# Reshaping a nanobody against a Seleniivibrio HMA domain

Our target is an HMA domain-containing protein from Seleniivibrio.

Target sequence: MNCYYLQIEGMGFENGTVCVPCVFAFLKEIEKQKGVMSVRFLSMEKEFLVASEDPKPEKVKKRALEALKKAGLSLGKEFRLRSVRTCC

Starting nanobody, numbered sequentially rather than by an antibody scheme: QVQLQESGGGLVQAGGSLRLSCAVSGSTSSPDETGWYRQAPGKQREFVASIIYRDNTIYRDSVKGRFTISRDNAKNTVYLQMNSLKPEDTAVYYCNARYFEDDNPGNYDEYWGQGTQVTVSS

This is the structural model for those sequences.
């Protein structure tokens, strides 16, 4: 099991606020992605914690981008993945 | 018909505590999200805290560590424990609930309470 922090642009975190429907939509879409075991929201600073079977952050990046595209379409918004970082 | 009933507001001195409650009725299912927003006179309504899917909690930075949102599923009630209150926390606090469509989360119904006044004196 591998652990990743994901940070996203377009949900308001940069401005000290939050689009709650955006967070909900992303949580629902990312947990459907292949290899994703769990997801939680931690804070506006660290944002999302993802547990994945994938040991390479590049694969997690690909899954996150797919989830963000789906969440954005349902909300009429465009999200950008700012970072994917291992927890340790 | 979904209704939100807020309670627990009042007047408190700086450094004090209050616990807000939001009881949800009129639906057979719990909301996907229940949360708190606040509005001070002359300002825009701002996000405070929310509890959503899988009990993920979200806090505005300025209240993180001082406020705790929690849920009692048996009572279909969400609580906001507010500790270390400051004069800048003075506002009307509104409970908000959202029901998201599973495959189209951009399509949601939302409901608001009437608001409860929180006043923090210095």
């Amino acid at each position: 099991m591998n652990c990743y922090y994901l940070q996203i642009e377009g949900m308001g975190f940069e401005n000290g606020t939050v689009c709650v429907p955006c967070v909900f939509a992303f949580l629902k879409e990312i947990e459907k992605q292949k290899g994703v075991m769990s997801v939680r929201f931690l804070s506006m600073e660290k944002e999302f914690l993802v547990a994945s079977e994938d040991p390479k952050p590049e694969k997690v990046k690909k899954r996150a981008l797919e989830a963000l595209k789906k969440a954005g379409l349902s909300l009429g918004k465009e999200f950008r993945l700012r970072s994917v970082r291992t927890c340790c | 018909q979904v209704q939100l009933q807020e309670s627990g507001g009042g007047l408190v001195q700086a450094g004090g505590s209050l616990r807000l409650s939001c009881a949800v009725s009129g639906s057979t299912s719990s909301p996907d999200e229940t949360g708190w927003y606040r509005q001070a006179p002359g300002k825009q309504r701002e996000f405070v805290a929310s509890i959503i899917y899988r009990d993920n909690t979200i806090y505005r930075d300025s209240v993180k560590g001082r406020f705790t949102i929690s849920r009692d599923n048996a009572k279909n009630t969400v609580y906001l424990q507010m500790n270390s209150l400051k004069p800048e926390d003075t506002a009307v606090y509104y409970c908000n609930a959202r029901y998201f469509e599973d495959d189209n989360p951009g399509n949601y119904d939302e409901y608001w309470g009437q608001g409860t006044q929180v006043t923090v004196s210095s």

Every structure and outcome here is a computed prediction, untested at the bench.

## 1. p.Phe100Leu

We begin in the binder's CDR3, where the sequence containing p.Phe100Leu is predicted to bind far more loosely. Phenylalanine rests against the target's Pro21 and Phe24, while leucine reaches only Phe24. Both side chains are hydrophobic, so the flat shape of the ring may be what matters. The starting design remains our baseline, which changes only when a substitution beats it.

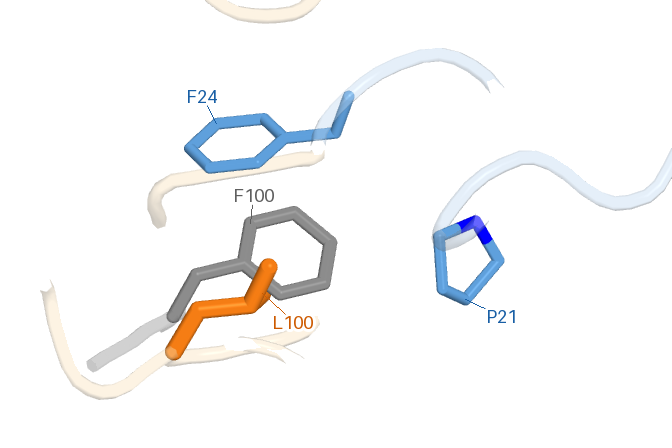
Here is p.Phe100Leu, with the old side chain in gray, the new one in orange, and target Pro21 and Phe24 in blue. Here and below, any dashes link polar atoms that lie close in one sampled model; the text counts only contacts that most of the models share.

## 2. p.Ile52Trp

In CDR2, p.Ile52Trp is expected to make the binder far inferior to the baseline. Isoleucine meets target Val23 and Phe24, and tryptophan adds Val20, Leu27 and Phe41. Meanwhile, binder Asp32, Phe47 and Asn56 each give up some packing, which suggests that the bulky ring unsettles the surrounding fit.

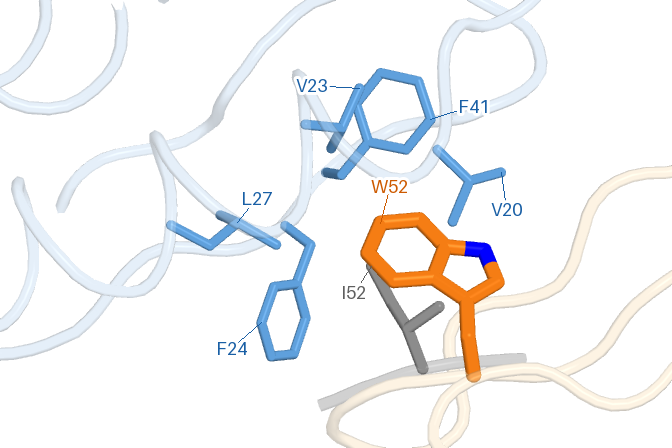
We see p.Ile52Trp among target Val20, Val23, Phe24, Leu27 and Phe41.

## 3. p.Arg54Gly

Swapped into the baseline, p.Arg54Gly severely impairs predicted binding. This CDR2 arginine forms a salt bridge with target Glu31 and a backbone hydrogen bond to target Arg40. Glycine keeps neither. Losing the charge pair is a likely cause, and a floppier loop may add to the cost.

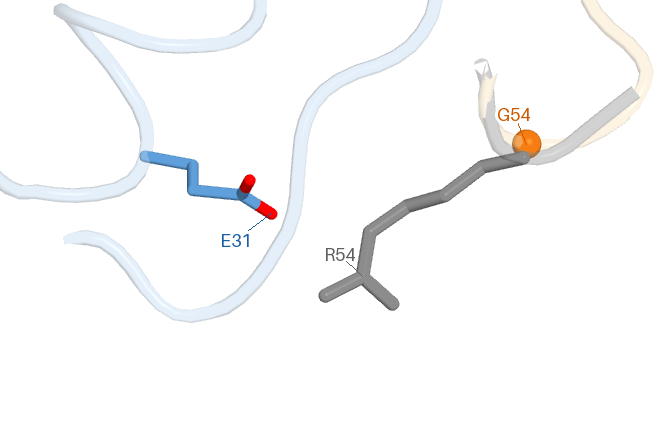
This view shows p.Arg54Gly beside target Glu31.

## 4. p.Ile52Phe

With p.Ile52Phe, the nanobody is predicted to bind worse. The ring keeps target Val23 but trades Phe24 for Val20. Although binder Tyr53 and Thr57 gain contacts, Asp32, Phe47 and Asn56 suffer the same losses as with tryptophan. Position 52 seems to have too little room for an aromatic ring.

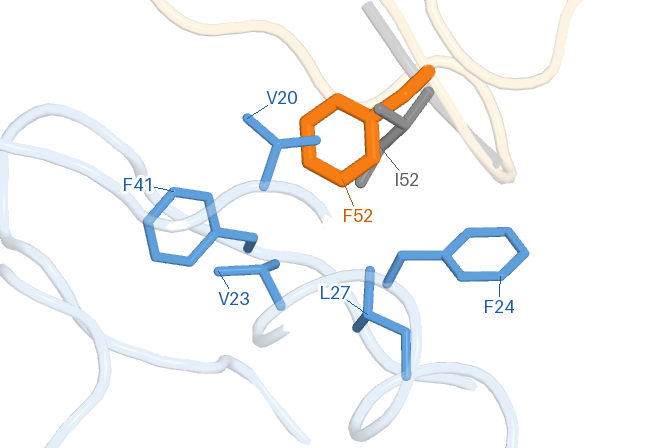
Target Val20, Val23, Phe24, Leu27 and Phe41 are drawn around p.Ile52Phe.

## 5. p.Tyr53Val

Next door, p.Tyr53Val gives a predicted loss of affinity. Tyrosine lies along Phe24, Lys28 and Glu31 of the target helix and hydrogen-bonds to that glutamate. Valine touches only target Phe24 and Leu27. Tyrosine's long reach and polar tip probably suit this boundary between greasy and charged surface.

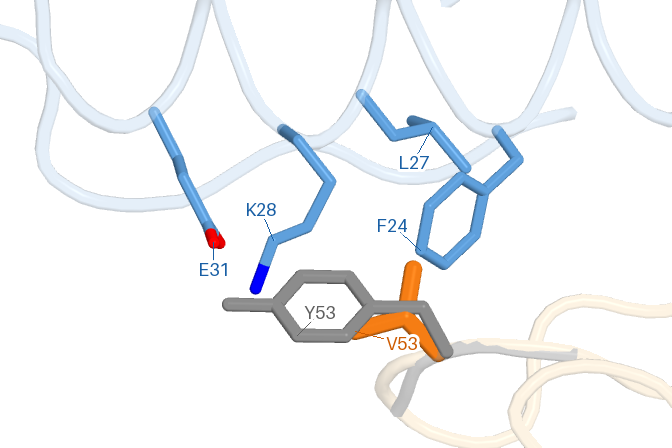
Here p.Tyr53Val appears with target Phe24, Leu27, Lys28 and Glu31.

## 6. p.Glu33Lys

In the p.Glu33Lys variant, modelled recognition of the target is far poorer. Either residue at this CDR1 position touches target Val20, so the direct contact explains little. Binder Phe100 does slip off target Pro21, and reversing the charge may disturb the neighbouring loops.

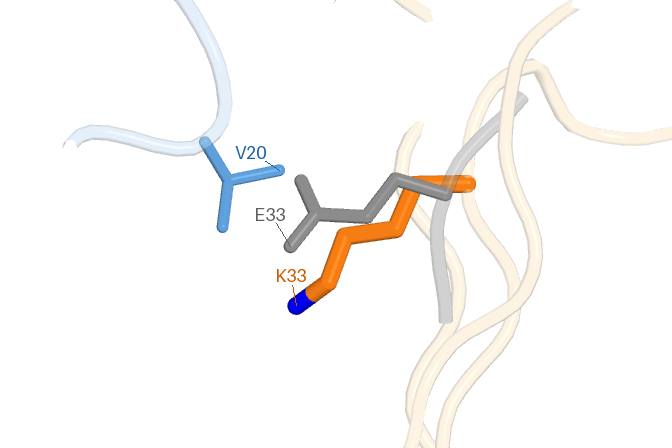
We see p.Glu33Lys next to target Val20.

## 7. p.Pro105Ala

The sequence containing p.Pro105Ala is predicted to bind about as tightly as the baseline. In CDR3, proline sits against target Phe24, Ala25 and Ser74, and alanine lets go of only Ser74. A small nonpolar side chain appears sufficient, but with no gain, proline stays.

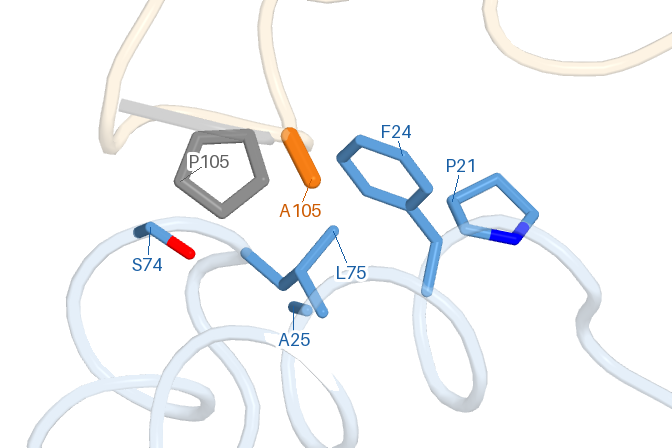
This is p.Pro105Ala with target Pro21, Phe24, Ala25, Ser74 and Leu75.

## 8. p.Phe100Asp

In terms of predicted binding, p.Phe100Asp leaves the nanobody far inferior to the baseline. Like leucine, aspartate retains target Phe24 and loses Pro21. New packing by binder Glu33 and Ser50 does not compensate. The ring is gone again, and stripping water from a carboxylate on this nonpolar surface is probably costly too.

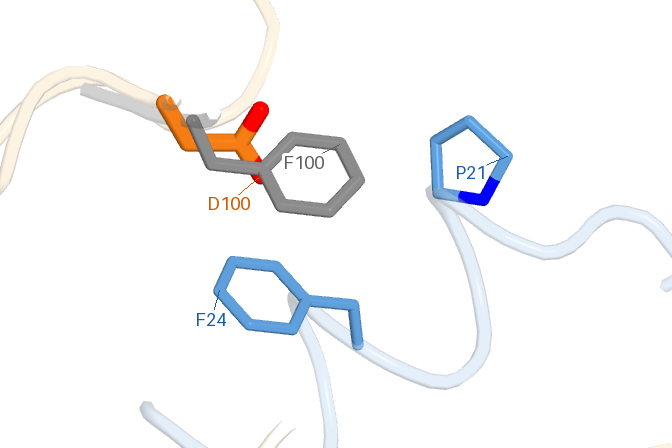
Target Pro21 and Phe24 are shown beside p.Phe100Asp.

## 9. p.Tyr108Phe

Placed in the baseline, p.Tyr108Phe leaves computed binding essentially unaltered. Either ring at this CDR3 position leans on target Pro21, so the hydroxyl looks dispensable. We continue with tyrosine.

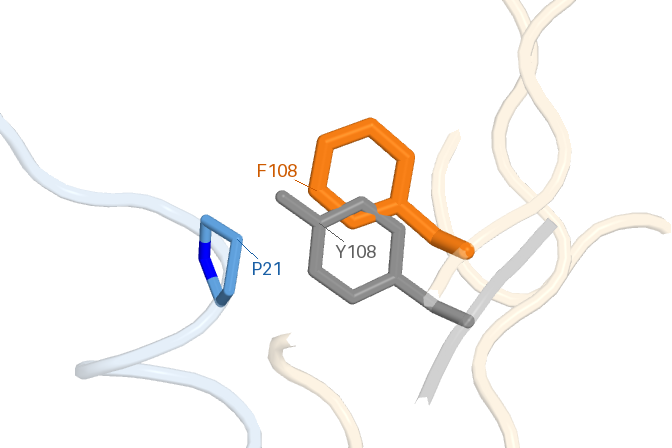
Here is p.Tyr108Phe near target Pro21.

## 10. p.Tyr108Thr

If the substitution is instead p.Tyr108Thr, the nanobody is expected to bind worse. Threonine has no lasting hold on target Pro21. Taken with the previous step, this suggests that the useful part of tyrosine is its ring, which offers proline a broad face to rest on.

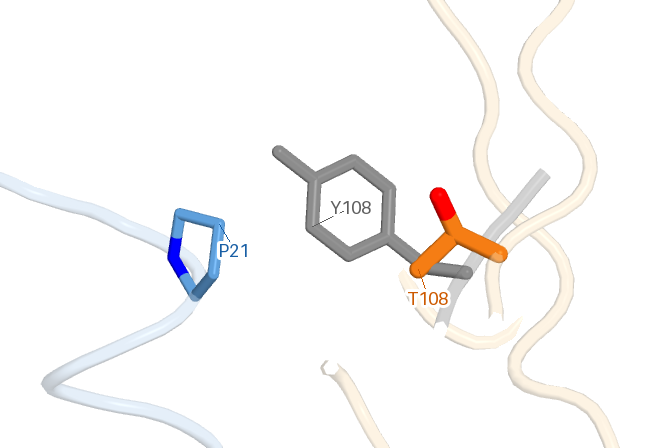
Target Pro21 now appears with p.Tyr108Thr.

## 11. p.Asn56Ile

Back in CDR2, p.Asn56Ile brings a drop in predicted affinity. Asparagine touches target Leu27 and hydrogen-bonds to the backbone of target Phe41. Isoleucine preserves the packing, but its side chain cannot make that bond. This loss apparently outweighs new hydrogen bonds from binder Arg60 and Asp61.

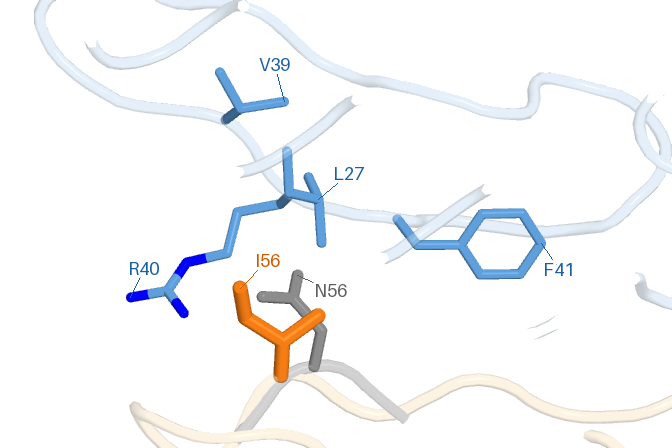
We see p.Asn56Ile with target Leu27, Val39, Arg40 and Phe41.

## 12. p.Gly106Ile

In the p.Gly106Ile variant, predicted recognition roughly equals the baseline's. This CDR3 glycine only grazes target Ser74 and Leu75, whereas isoleucine settles against Leu75. Among other shifts, binder Asp32 loses target Phe24, and binder Phe100 loses target Pro21. Gains and losses may cancel, and glycine stays.

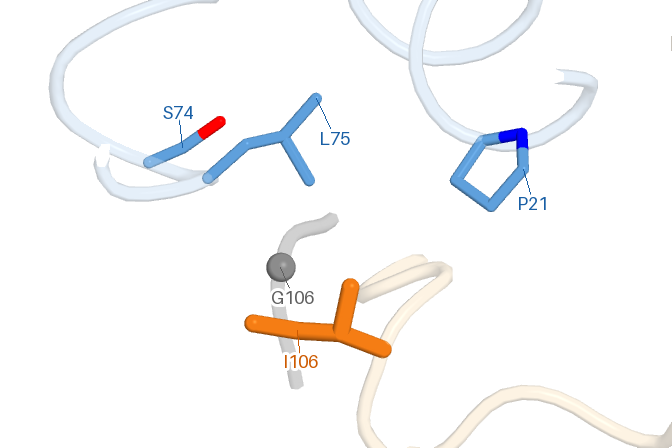
This view places p.Gly106Ile beside target Pro21, Ser74 and Leu75.

## 13. p.Phe100His

The sequence containing p.Phe100His is predicted to bind more tightly, and it becomes our baseline. Histidine holds both target Pro21 and Phe24, as phenylalanine does and leucine and aspartate do not, which supports a preference for a flat ring.

Why should it beat phenylalanine? Its own contacts do not tell us. The benefit may be indirect: binder Ser50 now meets target Val20, binder Pro105 reaches target Lys28, and the backbone of binder Gly106 hydrogen-bonds to target Ser74.

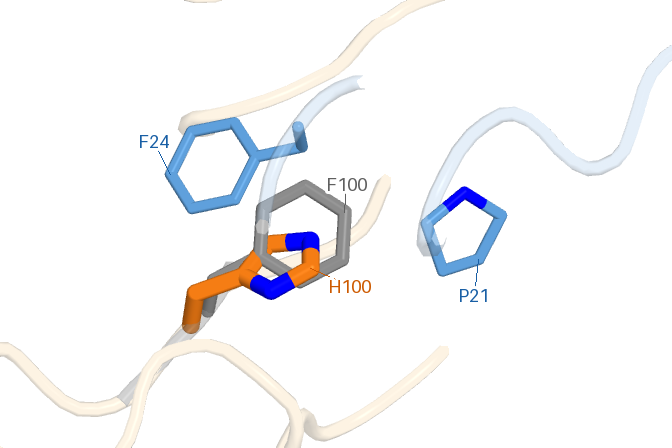
Here p.Phe100His is drawn with target Pro21 and Phe24.

## 14. p.Asp55Ser

For predicted binding, p.Asp55Ser is about on par with the new baseline. This CDR2 aspartate merely brushes target Arg40, and serine finds no regular partner. Contacts come and go elsewhere, but there seems to be little to lose locally. Aspartate stays.

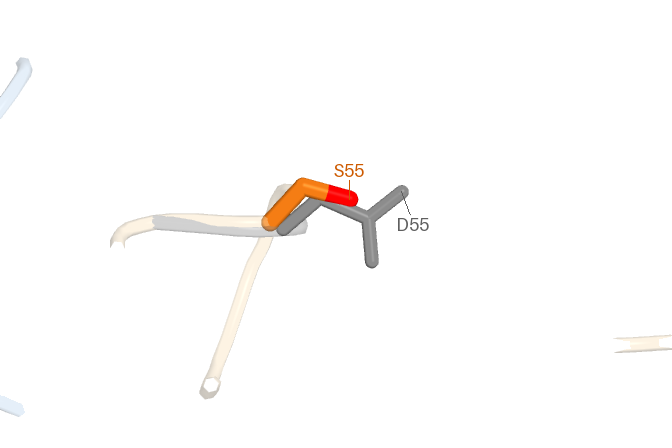
We see p.Asp55Ser, with no target residue near enough to draw.

## 15. p.Ser50Pro

Introduced into the baseline, p.Ser50Pro impairs modelled binding. Both residues at this CDR2 position touch target Val20, but the neighbours rearrange. Binder Phe47 exchanges target Val20 and Met44 for Thr17, and binder Ile52 loses target Val23. Proline restricts the backbone and lacks an amide hydrogen, so it may distort the local structure.

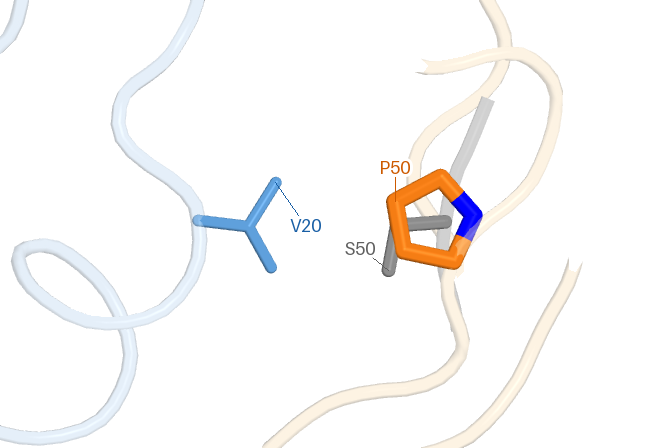
Target Val20 is shown alongside p.Ser50Pro.

## 16. p.Glu33Ile

If p.Glu33Ile is made, we expect the nanobody to bind worse. Isoleucine extends glutamate's contact with target Val20 to Pro21 and Phe24, while binder His100 loses its hold on that proline. Lysine here also separates binder residue 100 from target Pro21, so glutamate may help position CDR3. That is at best a partial explanation, since step 12 loses the same contact at no net cost.

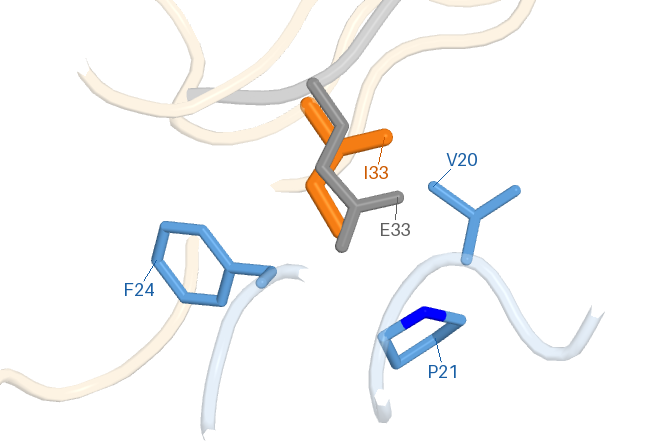
This is p.Glu33Ile with target Val20, Pro21 and Phe24.

## 17. p.Asp55Gln

The variant p.Asp55Gln shows a predicted affinity loss. Like serine, glutamine gives up the glancing approach to target Arg40, so direct contacts do not explain their different outcomes. The cause may lie elsewhere in CDR2, where Asn56, for example, parts from target Leu27.

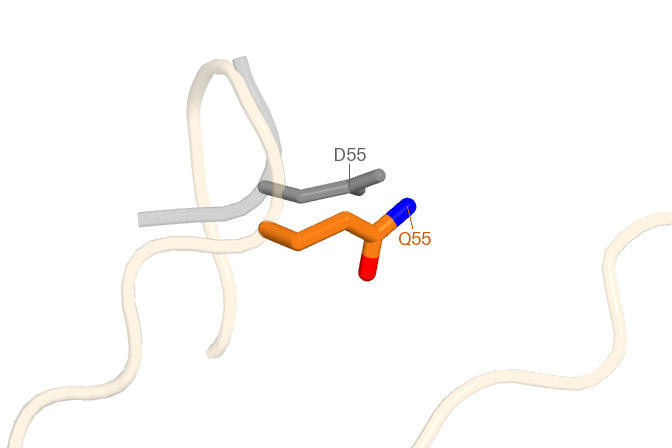
Here is p.Asp55Gln, with no target residue within drawing distance.

## 18. p.Ile58Ala

In the p.Ile58Ala variant, computed recognition improves, and this substitution joins His100 in the baseline. The smaller CDR2 side chain keeps target Val18 and Phe41 while releasing Val23. Some other contacts lapse too, but binder Asn56 now nestles against target Phe41. The backbones of binder Tyr59 and Asp61 also hydrogen-bond to target Ser43 and Gly16, respectively.

Trimming the side chain may let this stretch seat more comfortably. Those hydrogen bonds also appear in step 14 without a gain, so they are unlikely to be the whole story.

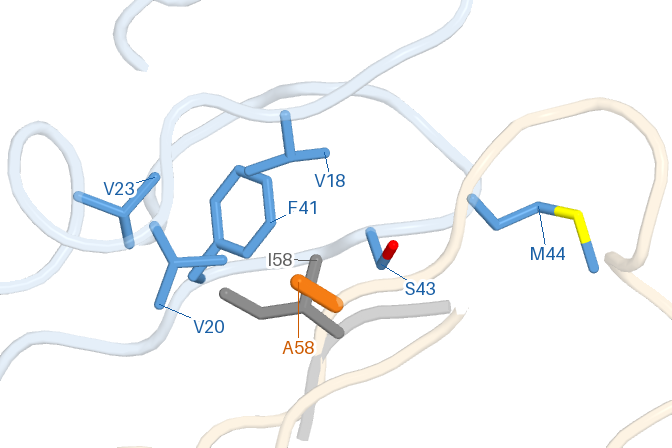
We see p.Ile58Ala among target Val18, Val20, Val23, Phe41, Ser43 and Met44.

## 19. p.Pro105Thr

The sequence containing p.Pro105Thr is predicted to bind far more loosely, and is set aside. Proline lies against target Phe24 and Ala25, but the variant cannot be placed reliably on the target, so we have no new contacts to read. Since alanine is tolerated in an earlier baseline, threonine's branching or polarity may be the trouble.

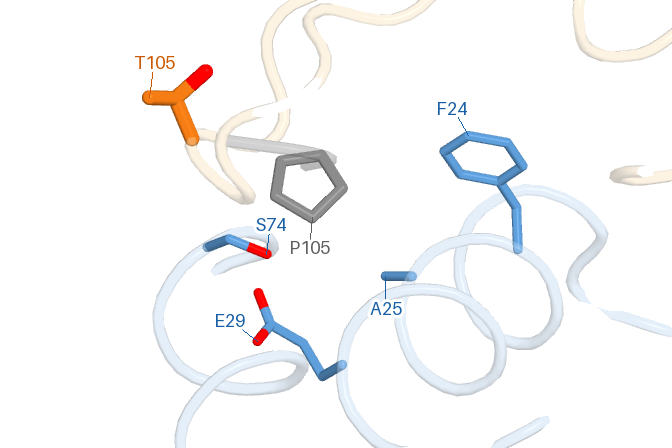
Here p.Pro105Thr is overlaid on the earlier design's pose, with target Phe24, Ala25, Glu29 and Ser74.

## What this target wants from a binder

Our best design carries p.Ile58Ala + p.Phe100His. It is predicted to bind far better than the starting nanobody, and its interface is modelled with confidence.

Final sequence: QVQLQESGGGLVQAGGSLRLSCAVSGSTSSPDETGWYRQAPGKQREFVASIIYRDNTAYRDSVKGRFTISRDNAKNTVYLQMNSLKPEDTAVYYCNARYHEDDNPGNYDEYWGQGTQVTVSS

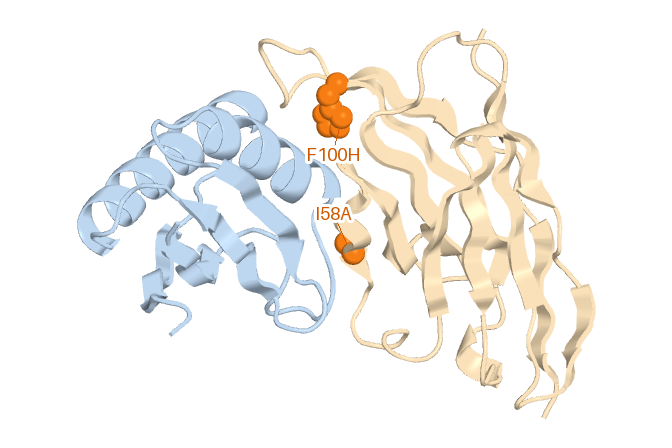
The whole final complex shows the target in pale blue, the binder in pale orange, and the side chains of binder Ala58 and His100 as orange spheres.

The predictions favor a well-fitted cover over the target's hydrophobic patch of Val18, Val20, Pro21, Val23, Phe24 and Phe41. In the binder's CDR3, that means rings against target Pro21: histidine at 100, and tyrosine or phenylalanine at 108. Position 105 does best with something compact and nonpolar. In CDR2, the preference is for isoleucine at 52 and a small alanine at 58.

Around that patch, they favor specific polar partners. Binder Tyr53 and Arg54 engage target Glu31, and binder Asn56 bonds to the backbone of target Phe41. Binder Glu33 and Ser50 are also worth keeping, though the reasons are less clear.

On the binder, the predictions argue against aromatic bulk at 52, proline at 50, lysine or isoleucine at 33, glutamine at 55 and threonine at 105, and against removing those rings or polar partners. Above all, they favor judging a substitution by how the whole interface fits, because a side chain that touches more of this target can still weaken predicted binding.